The target was a tRNA endonuclease-like protein from unclassified Caudoviricetes.

Target sequence, possibly a single domain of the protein: MMTSKPHYVEYYYPDREDKRKELSHMISSANWMKYHHPELPFCHVPNEGMIPVQYREQLLSSGMKPGCSDFLLLAPRHGFTYAAIELKRATKDISSPVSDKQIEWLKACRAEGACSVVCYGFKSFKVFVEWYLN

Starting nanobody, numbered sequentially along the chain: QVQLQESGGGLVQPGGSLRLSCAASGFTFSDYDMRWYRQAPGEEREFVAFIRWDDGYTNYADSVKGRFTISRDNGKNTLYLQMNSLKPEDTAVYFCVAGLVGLPTSWGQGTQVTVSS

Co-folded model of the target and the binder:
């Protein structure tokens, strides 16, 4: 099901048996894009994680943006300039909430013409991208 | 049921102007992204202009940027396309298109624009 939120569209096609962590869904999503759309400019933006203290200041100083979306699909479609995609786990009850920094990022992307979305799991990611590229 | 009715097409000389209108009914117009597309004979449908439902963000095909202006009046449920500095290559049937992210688009019947000497 798709739901309009103030600053993004939510794609919630849950799989209640799928307990995989967010990284597993990211890998599935990236592999699917590589196989089906290898010519499109698409990337994972590695944003946070277990970053040693000595590297965190360097990353922030060099432009790492807390809250930046997990994926950017840099192809214009439907009048949107690109898609900014935040990925969560397969259901809301096991996912982290959409943070204020993530919402601010998605809102800023919309101001530049992006289609900003939050996708719950690889299934929701696939549903969105198939619509976006059609 | 989404209904879209285009009007304002016609014959115009190169360098001229036209204003297209699209009357919308059967849905909450102010909740929908709106678009103009066009199709010349024997060609595929081509994106022309986009206006987003909530903040009014606009985007244009490179071929019309600076010459065409999309706008909407949510009080009148009407979408507009102001076309200036028209060229023969702008000759096409122009379609009003309504959509929400992730949902099938709805299309009007189109209005013919012909730019000729």
């Amino acid at each position: 099901m798709m739901t309009s939120k103030p600053h993004y569209v939510e794609y919630y096609y849950p799989d209640r048996e799928d307990k995989r962590k967010e990284l597993s869904h990211m890998i599935s999503s990236a592999n699917w894009m590589k196989y089906h759309h290898p010519e499109l400019p698409f990337c994972h933006v590695p944003n946070e994680g277990m970053i040693p203290v000595q590297y965190r200041e360097q990353l922030l100083s060099s432009g790492m943006k807390p809250g930046c979306s997990d994926f950017l699909l840099l192809a214009p479609r439907h009048g949107f300039t690109y898609a900014a995609i935040e990925l969560k786990r397969a259901t809301k009850d096991i996912s982290s909430p959409v943070s204020d920094k993530q919402i601010e990022w998605l809102k800023a992307c919309r101001a530049e013409g992006a289609c900003s979305v939050v996708c719950y799991g690889f299934k929701s990611f696939k549903v969105f991208v198939e619509w976006y590229l059609n | 049921q989404v209904q879209l009715q285009e009007s304002g097409g016609g014959l115009v000389q190169p360098g001229g102007s036209l204003r297209l209108s699209c009357a919308a009914s059967g849905f909450t117009f102010s909740d929908y992204d709106m678009r103009w597309y066009r199709q010349a004979p024997g060609e595929e449908r081509e994106f022309v202009a986009f206006i987003r439902w909530d903040d009014g963000y606009t985007n244009y095909a490179d071929s019309v940027k600076g010459r065409f202006t999309i706008s909407r009046d949510n009080g009148k449920n009407t979408l507009y396309l102001q076309m200036n500095s028209l060229k023969p290559e702008d000759t096409a049937v122009y379609f009003c298109v309504a959509g929400l992210v992730g949902l099938p688009t709805s299309w009007g019947q189109g209005t013919q624009v012909t730019v000729s000497s």

All structures and binding outcomes described here were computed predictions, and none was measured experimentally.

## Variant 1: G102Y

The first mutation replaced the nanobody's G102, in CDR3, which only grazed the target's M2, Y11 and W131. G102Y was predicted to be very harmful, and the starting design remained the template. The variant could not be placed reliably on the target. There may have been no room for a large side chain, or the loop may have needed a backbone shape that glycine adopts easily.

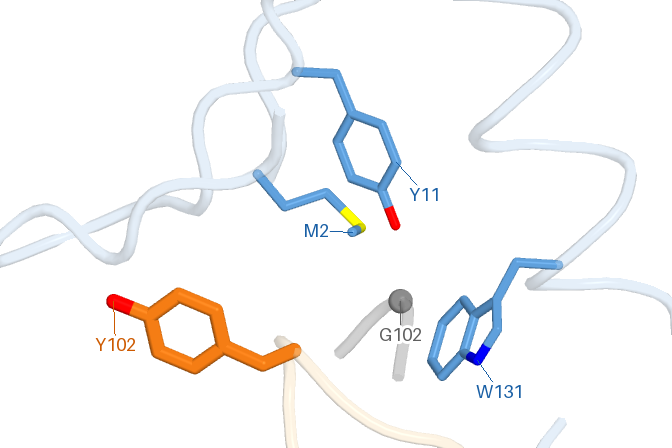
G102Y laid onto the earlier design's pose near target M2, Y11 and W131, with the old residue in gray, the new one in orange and the target's residues in blue. Here and below, any dashes link polar atoms that lie close in one sampled model; some don't hold up in repeat predictions, and the text doesn't count them.

## Variant 2: L103Y

The next CDR3 residue, L103, rested against the target's M2. Changing it to tyrosine came out ahead in the prediction, and L103Y became the new template. Y103 kept the M2 contact, while the nanobody's V101 lost its contact with the target's Y11. An aromatic ring may have offered the flexible methionine a broader surface, although the contacts alone did not explain the gain.

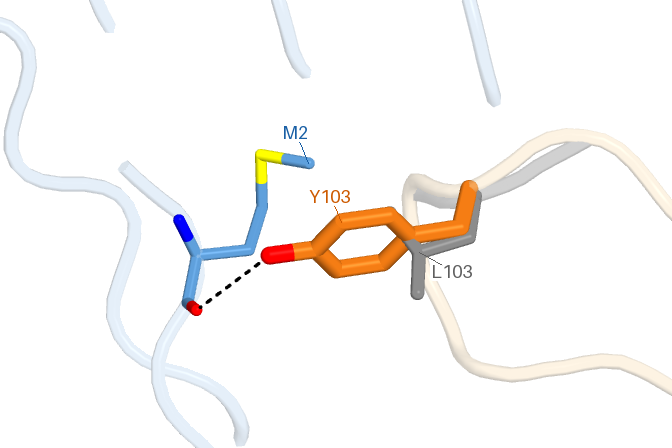
L103Y beside the target's M2.

## Variant 3: Y103D

Y103D put aspartate in place of the new ring that lay against the target's M2. The variant ranked far lower, so tyrosine was retained. D103 found no stable partner. Elsewhere, the nanobody's Y37 and F47 gained contacts with target H78, while R52 lost its hydrogen bond to target A114 and V101 left target V9. A short, charged side chain probably could not cover methionine as leucine and tyrosine had, allowing the interface to shift.

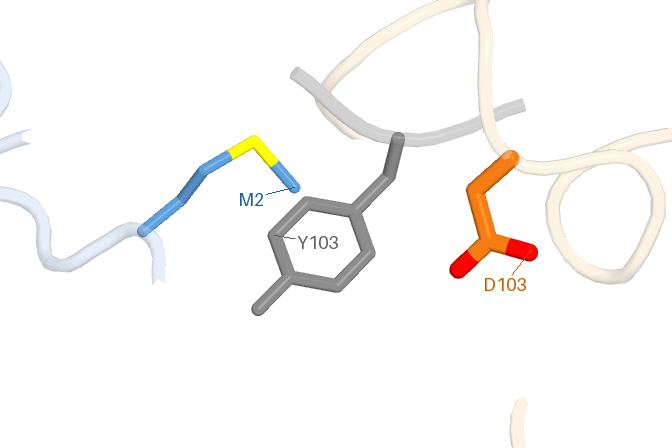
Y103D shown with the target's M2.

## Variant 4: D54H

In CDR2, D54 formed a salt bridge with the target's R110. Its mutation to histidine was predicted to be highly harmful and was not kept. No dependable binding arrangement emerged. Histidine is usually neutral, so loss of the negative charge opposite R110 was the likely cause.

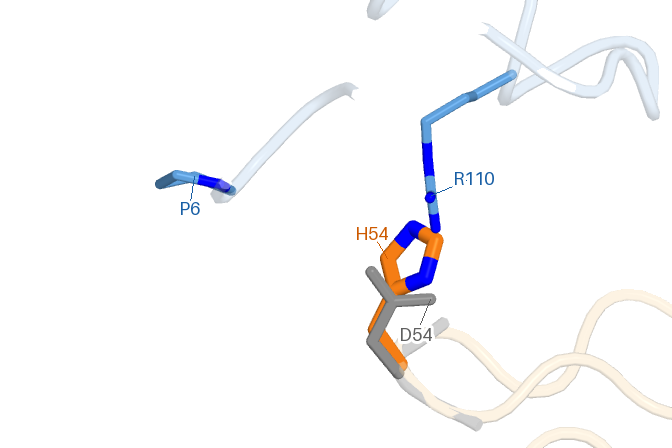
D54H laid onto the earlier design's pose, with target P6 and R110.

## Variant 5: V101D

V101D altered the CDR3 residue nestled among the target's V9, F80, C115 and W131. It came out far behind the template in the prediction. Of those partners, D101 kept only V9. The nanobody's R52 lost its bond to target A114, Y37 and F47 reached target H78, and P104 met target W131. The largely nonpolar patch probably suited valine much better than a carboxylate, which is costly to remove from water.

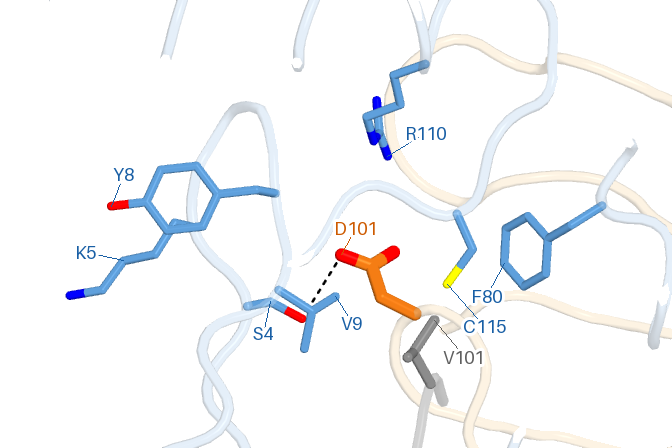
V101D with target S4, K5, Y8, V9, F80, R110 and C115.

## Variant 6: L100F

L100, also in CDR3, made only a glancing contact with the target's W131. With phenylalanine there the design ranked lower, and leucine stayed. F100 lay against the target's S4, and the nanobody's V101 regained target Y11. These added contacts did not account for the decline, though a small polar serine may have been a poor partner for a bulky ring.

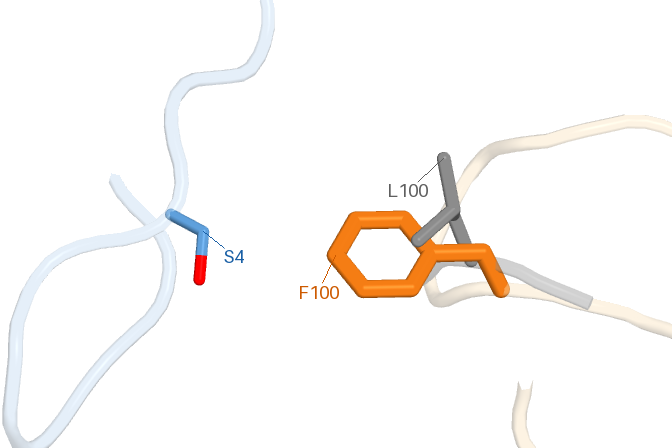
L100F beside the target's S4.

## Variant 7: R35H

R35, assigned to CDR1, leaned against the target's H78 and hydrogen-bonded to its backbone. R35H was predicted to be harmless, ranking about level with the template, but was not carried forward. H35 preserved the hydrogen bond without the close packing, while the nanobody's Y57 picked up target A111 and V101 picked up target Y11. The bond therefore seemed more important than arginine's length or charge.

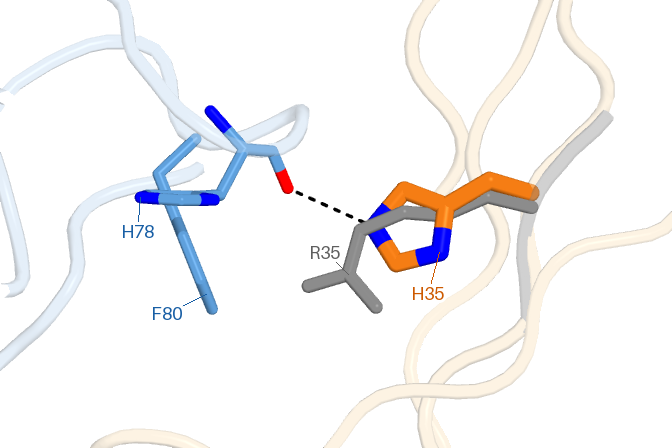
R35H with the target's H78 and F80.

## Variant 8: R35L

Leucine was then tried in place of R35, the partner of the target's H78. The prediction put this variant far behind, and the template was unchanged. L35 only brushed the target's H78 and G79. Unlike arginine and histidine, leucine has no side-chain hydrogen-bond donor, which supported the inference that this position needed to bond to the target's backbone.

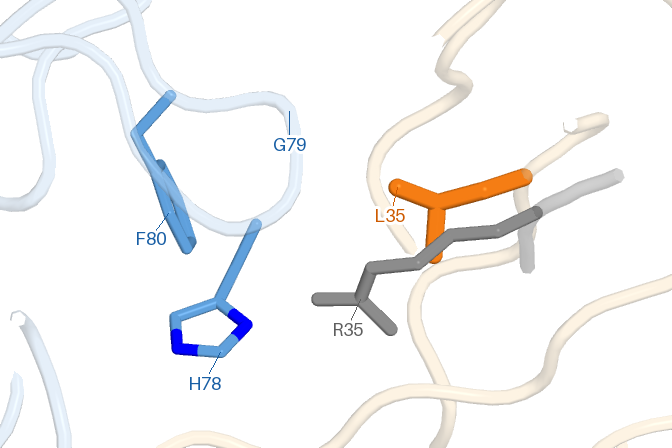
R35L with the target's H78, G79 and F80.

## Variant 9: R52L

R52 in CDR2 hydrogen-bonded to the backbone of the target's R110 and A114, and lay against R110 despite their like charges. R52L ranked much lower and was discarded. Its position on the target was left uncertain. Leucine removed the possible repulsion but also the hydrogen bonds, which apparently mattered more.

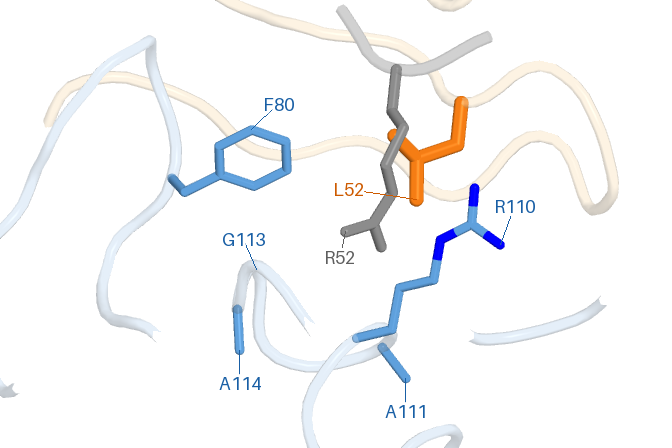
R52L with target F80, R110, A111, G113 and A114.

## Variant 10: D55A

The nanobody's D55, in CDR2, had only marginal contact with the target's R110. Shortening it to alanine was predicted to be very harmful, so aspartate remained. The prediction did not settle on a trustworthy complex. So slight a contact could not explain this, but D55 may have shaped the CDR2 turn or helped offset the neighbouring arginines' charge.

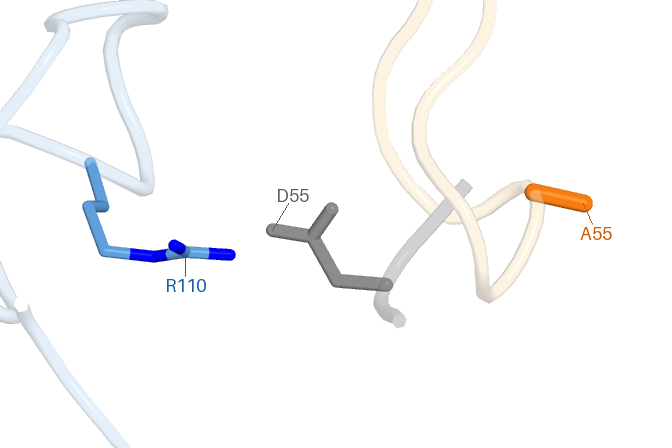
D55A laid onto the earlier design's pose, with the target's R110.

## Variant 11: N59K

N59K changed a CDR2 residue that hydrogen-bonded to the backbone of the target's G79. The mutation came out far behind in the prediction and was dropped. K59 lay along the target's G79 and T81 without forming that bond. Lysine can donate hydrogen bonds, but it was probably too long to reproduce the geometry of asparagine's short amide.

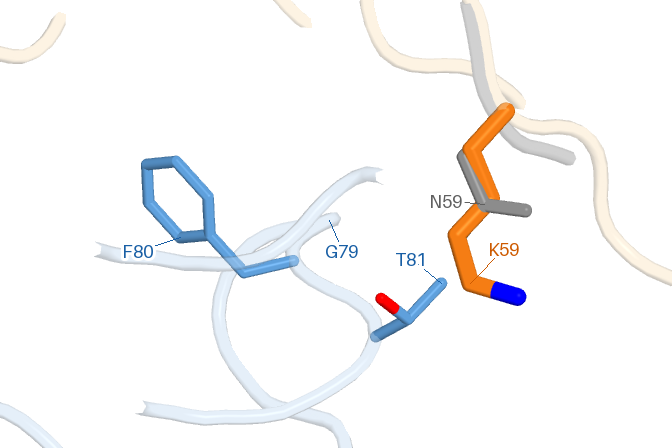
N59K with the target's G79, F80 and T81.

## Variant 12: D33L

D33 in CDR1 sat just within reach of the target's F80. Leucine at this position ranked far below the template and was not adopted. The variant had no credible placement, a result the slight original contact did not explain. One possibility was that D33 helped position the nanobody's nearby R35 or R52.

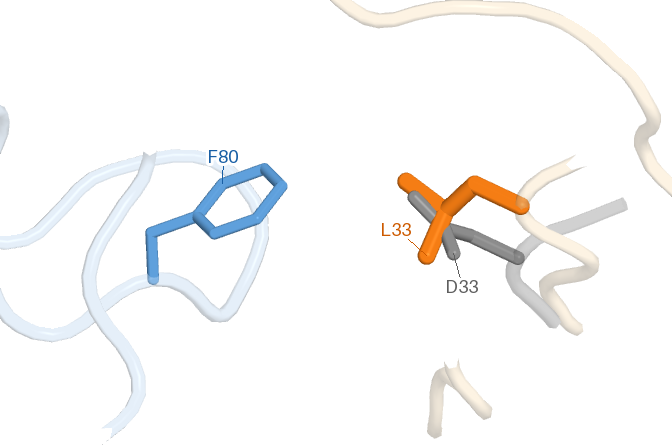
D33L shown with the target's F80.

## Variant 13: G102K

In the current template, the backbone of the nanobody's G102 hydrogen-bonded to the target's Y11. G102K was predicted to be strongly harmful, and glycine was kept. As with tyrosine, no reliable complex was obtained. That a flexible, charged side chain fared as poorly as an aromatic one suggested a need for glycine's small size or backbone freedom.

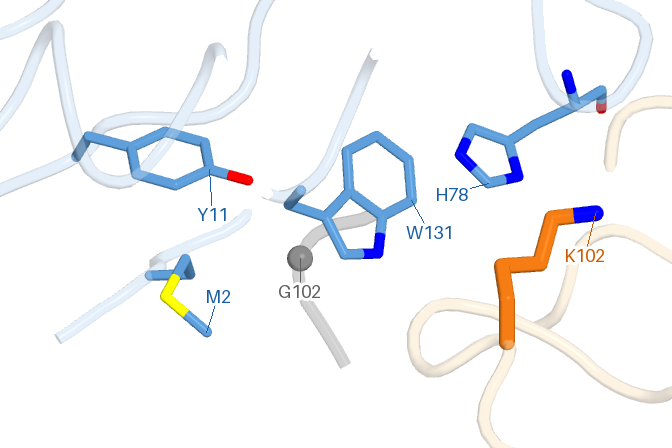
G102K laid onto the earlier design's pose, with target M2, Y11, H78 and W131.

## Variant 14: D54S

D54S put serine at the CDR2 position that formed the salt bridge with the target's R110. The design ranked far lower, leaving the template as it was. The binding arrangement was again unresolved. Since small, polar serine did no better than histidine, the missing negative charge was a likelier explanation than crowding.

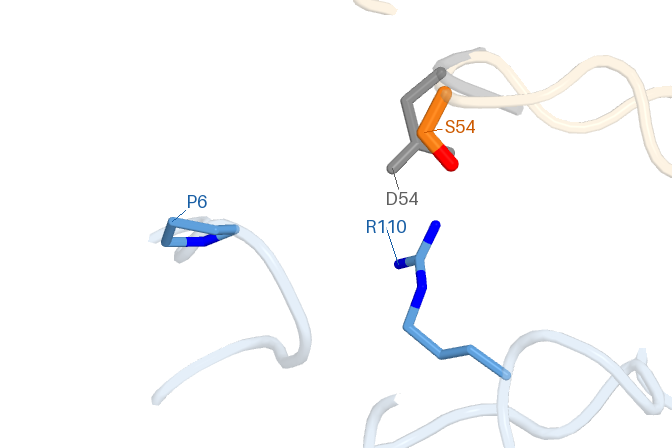
D54S laid onto the earlier design's pose, with target P6 and R110.

## Variant 15: Y57N

The ring of Y57, in CDR2, lay across the target's E112 and G113. Exchanging it for asparagine came out far behind in the prediction, and the mutation was set aside. The variant could not be positioned with confidence. Glycine leaves the backbone exposed for a flat ring to cover, and asparagine was probably too small and polar to do so.

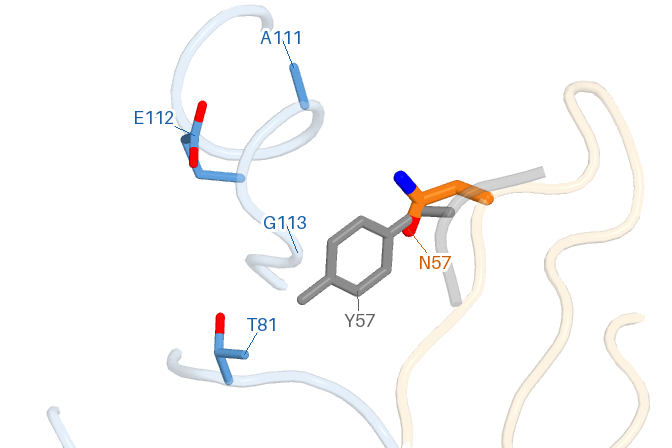
Y57N with target T81, A111, E112 and G113.

## Variant 16: Y57F

Y57F removed only the hydroxyl from the nanobody ring that covered the target's E112 and G113. This mutation was predicted to be helpful and was carried into the template. F57 kept the same partners, so the contacts did not reveal the source of the gain. Together with Y57N, the result suggested that the ring did the work, while the hydroxyl may have been partly shielded from water without a compensating bond.

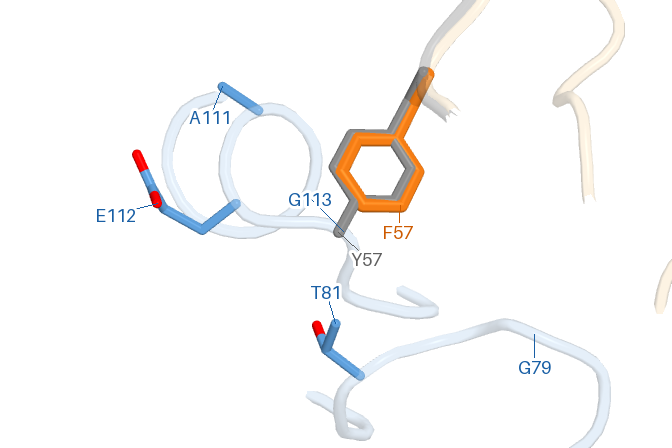
Y57F with target G79, T81, A111, E112 and G113.

## What the predictions favored

The best design carried L103Y and Y57F and ranked far higher than the starting nanobody, although its predicted interface was only moderately confident.

Final sequence: QVQLQESGGGLVQPGGSLRLSCAASGFTFSDYDMRWYRQAPGEEREFVAFIRWDDGFTNYADSVKGRFTISRDNGKNTLYLQMNSLKPEDTAVYFCVAGLVGYPTSWGQGTQVTVSS

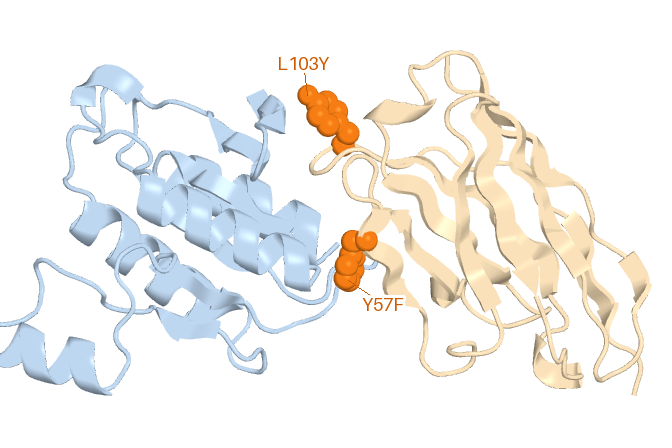
The whole final complex, with the target in pale blue, the nanobody in pale orange and the side chains at positions 57 and 103 as orange spheres.

The predictions favored nonpolar or aromatic side chains at several points. The nanobody's V101 fitted among the target's V9, F80, C115 and W131. Tyrosine served best of the residues tried at 103, lying against target M2 and, in the final design, hydrogen-bonding through its backbone to target W131. Phenylalanine served best at 57, over target E112 and G113. The nanobody's F47 and F50 met the target's loop around G79 and F80, but neither was varied.

The favored polar contacts were mostly to the target's backbone: arginine or histidine at nanobody position 35 for H78, arginine at 52 for R110 and A114, and asparagine at 59 for G79. Aspartate at 54 supplied a negative charge opposite the target's R110.

The predictions argued against aspartate at nanobody positions 101 and 103, large side chains in place of G102, phenylalanine at 100, and loss of the ring at 57. They also disfavored giving up the backbone hydrogen bonds or the salt bridge, and favored keeping the nanobody's D33 and D55 despite their slight contact with the target.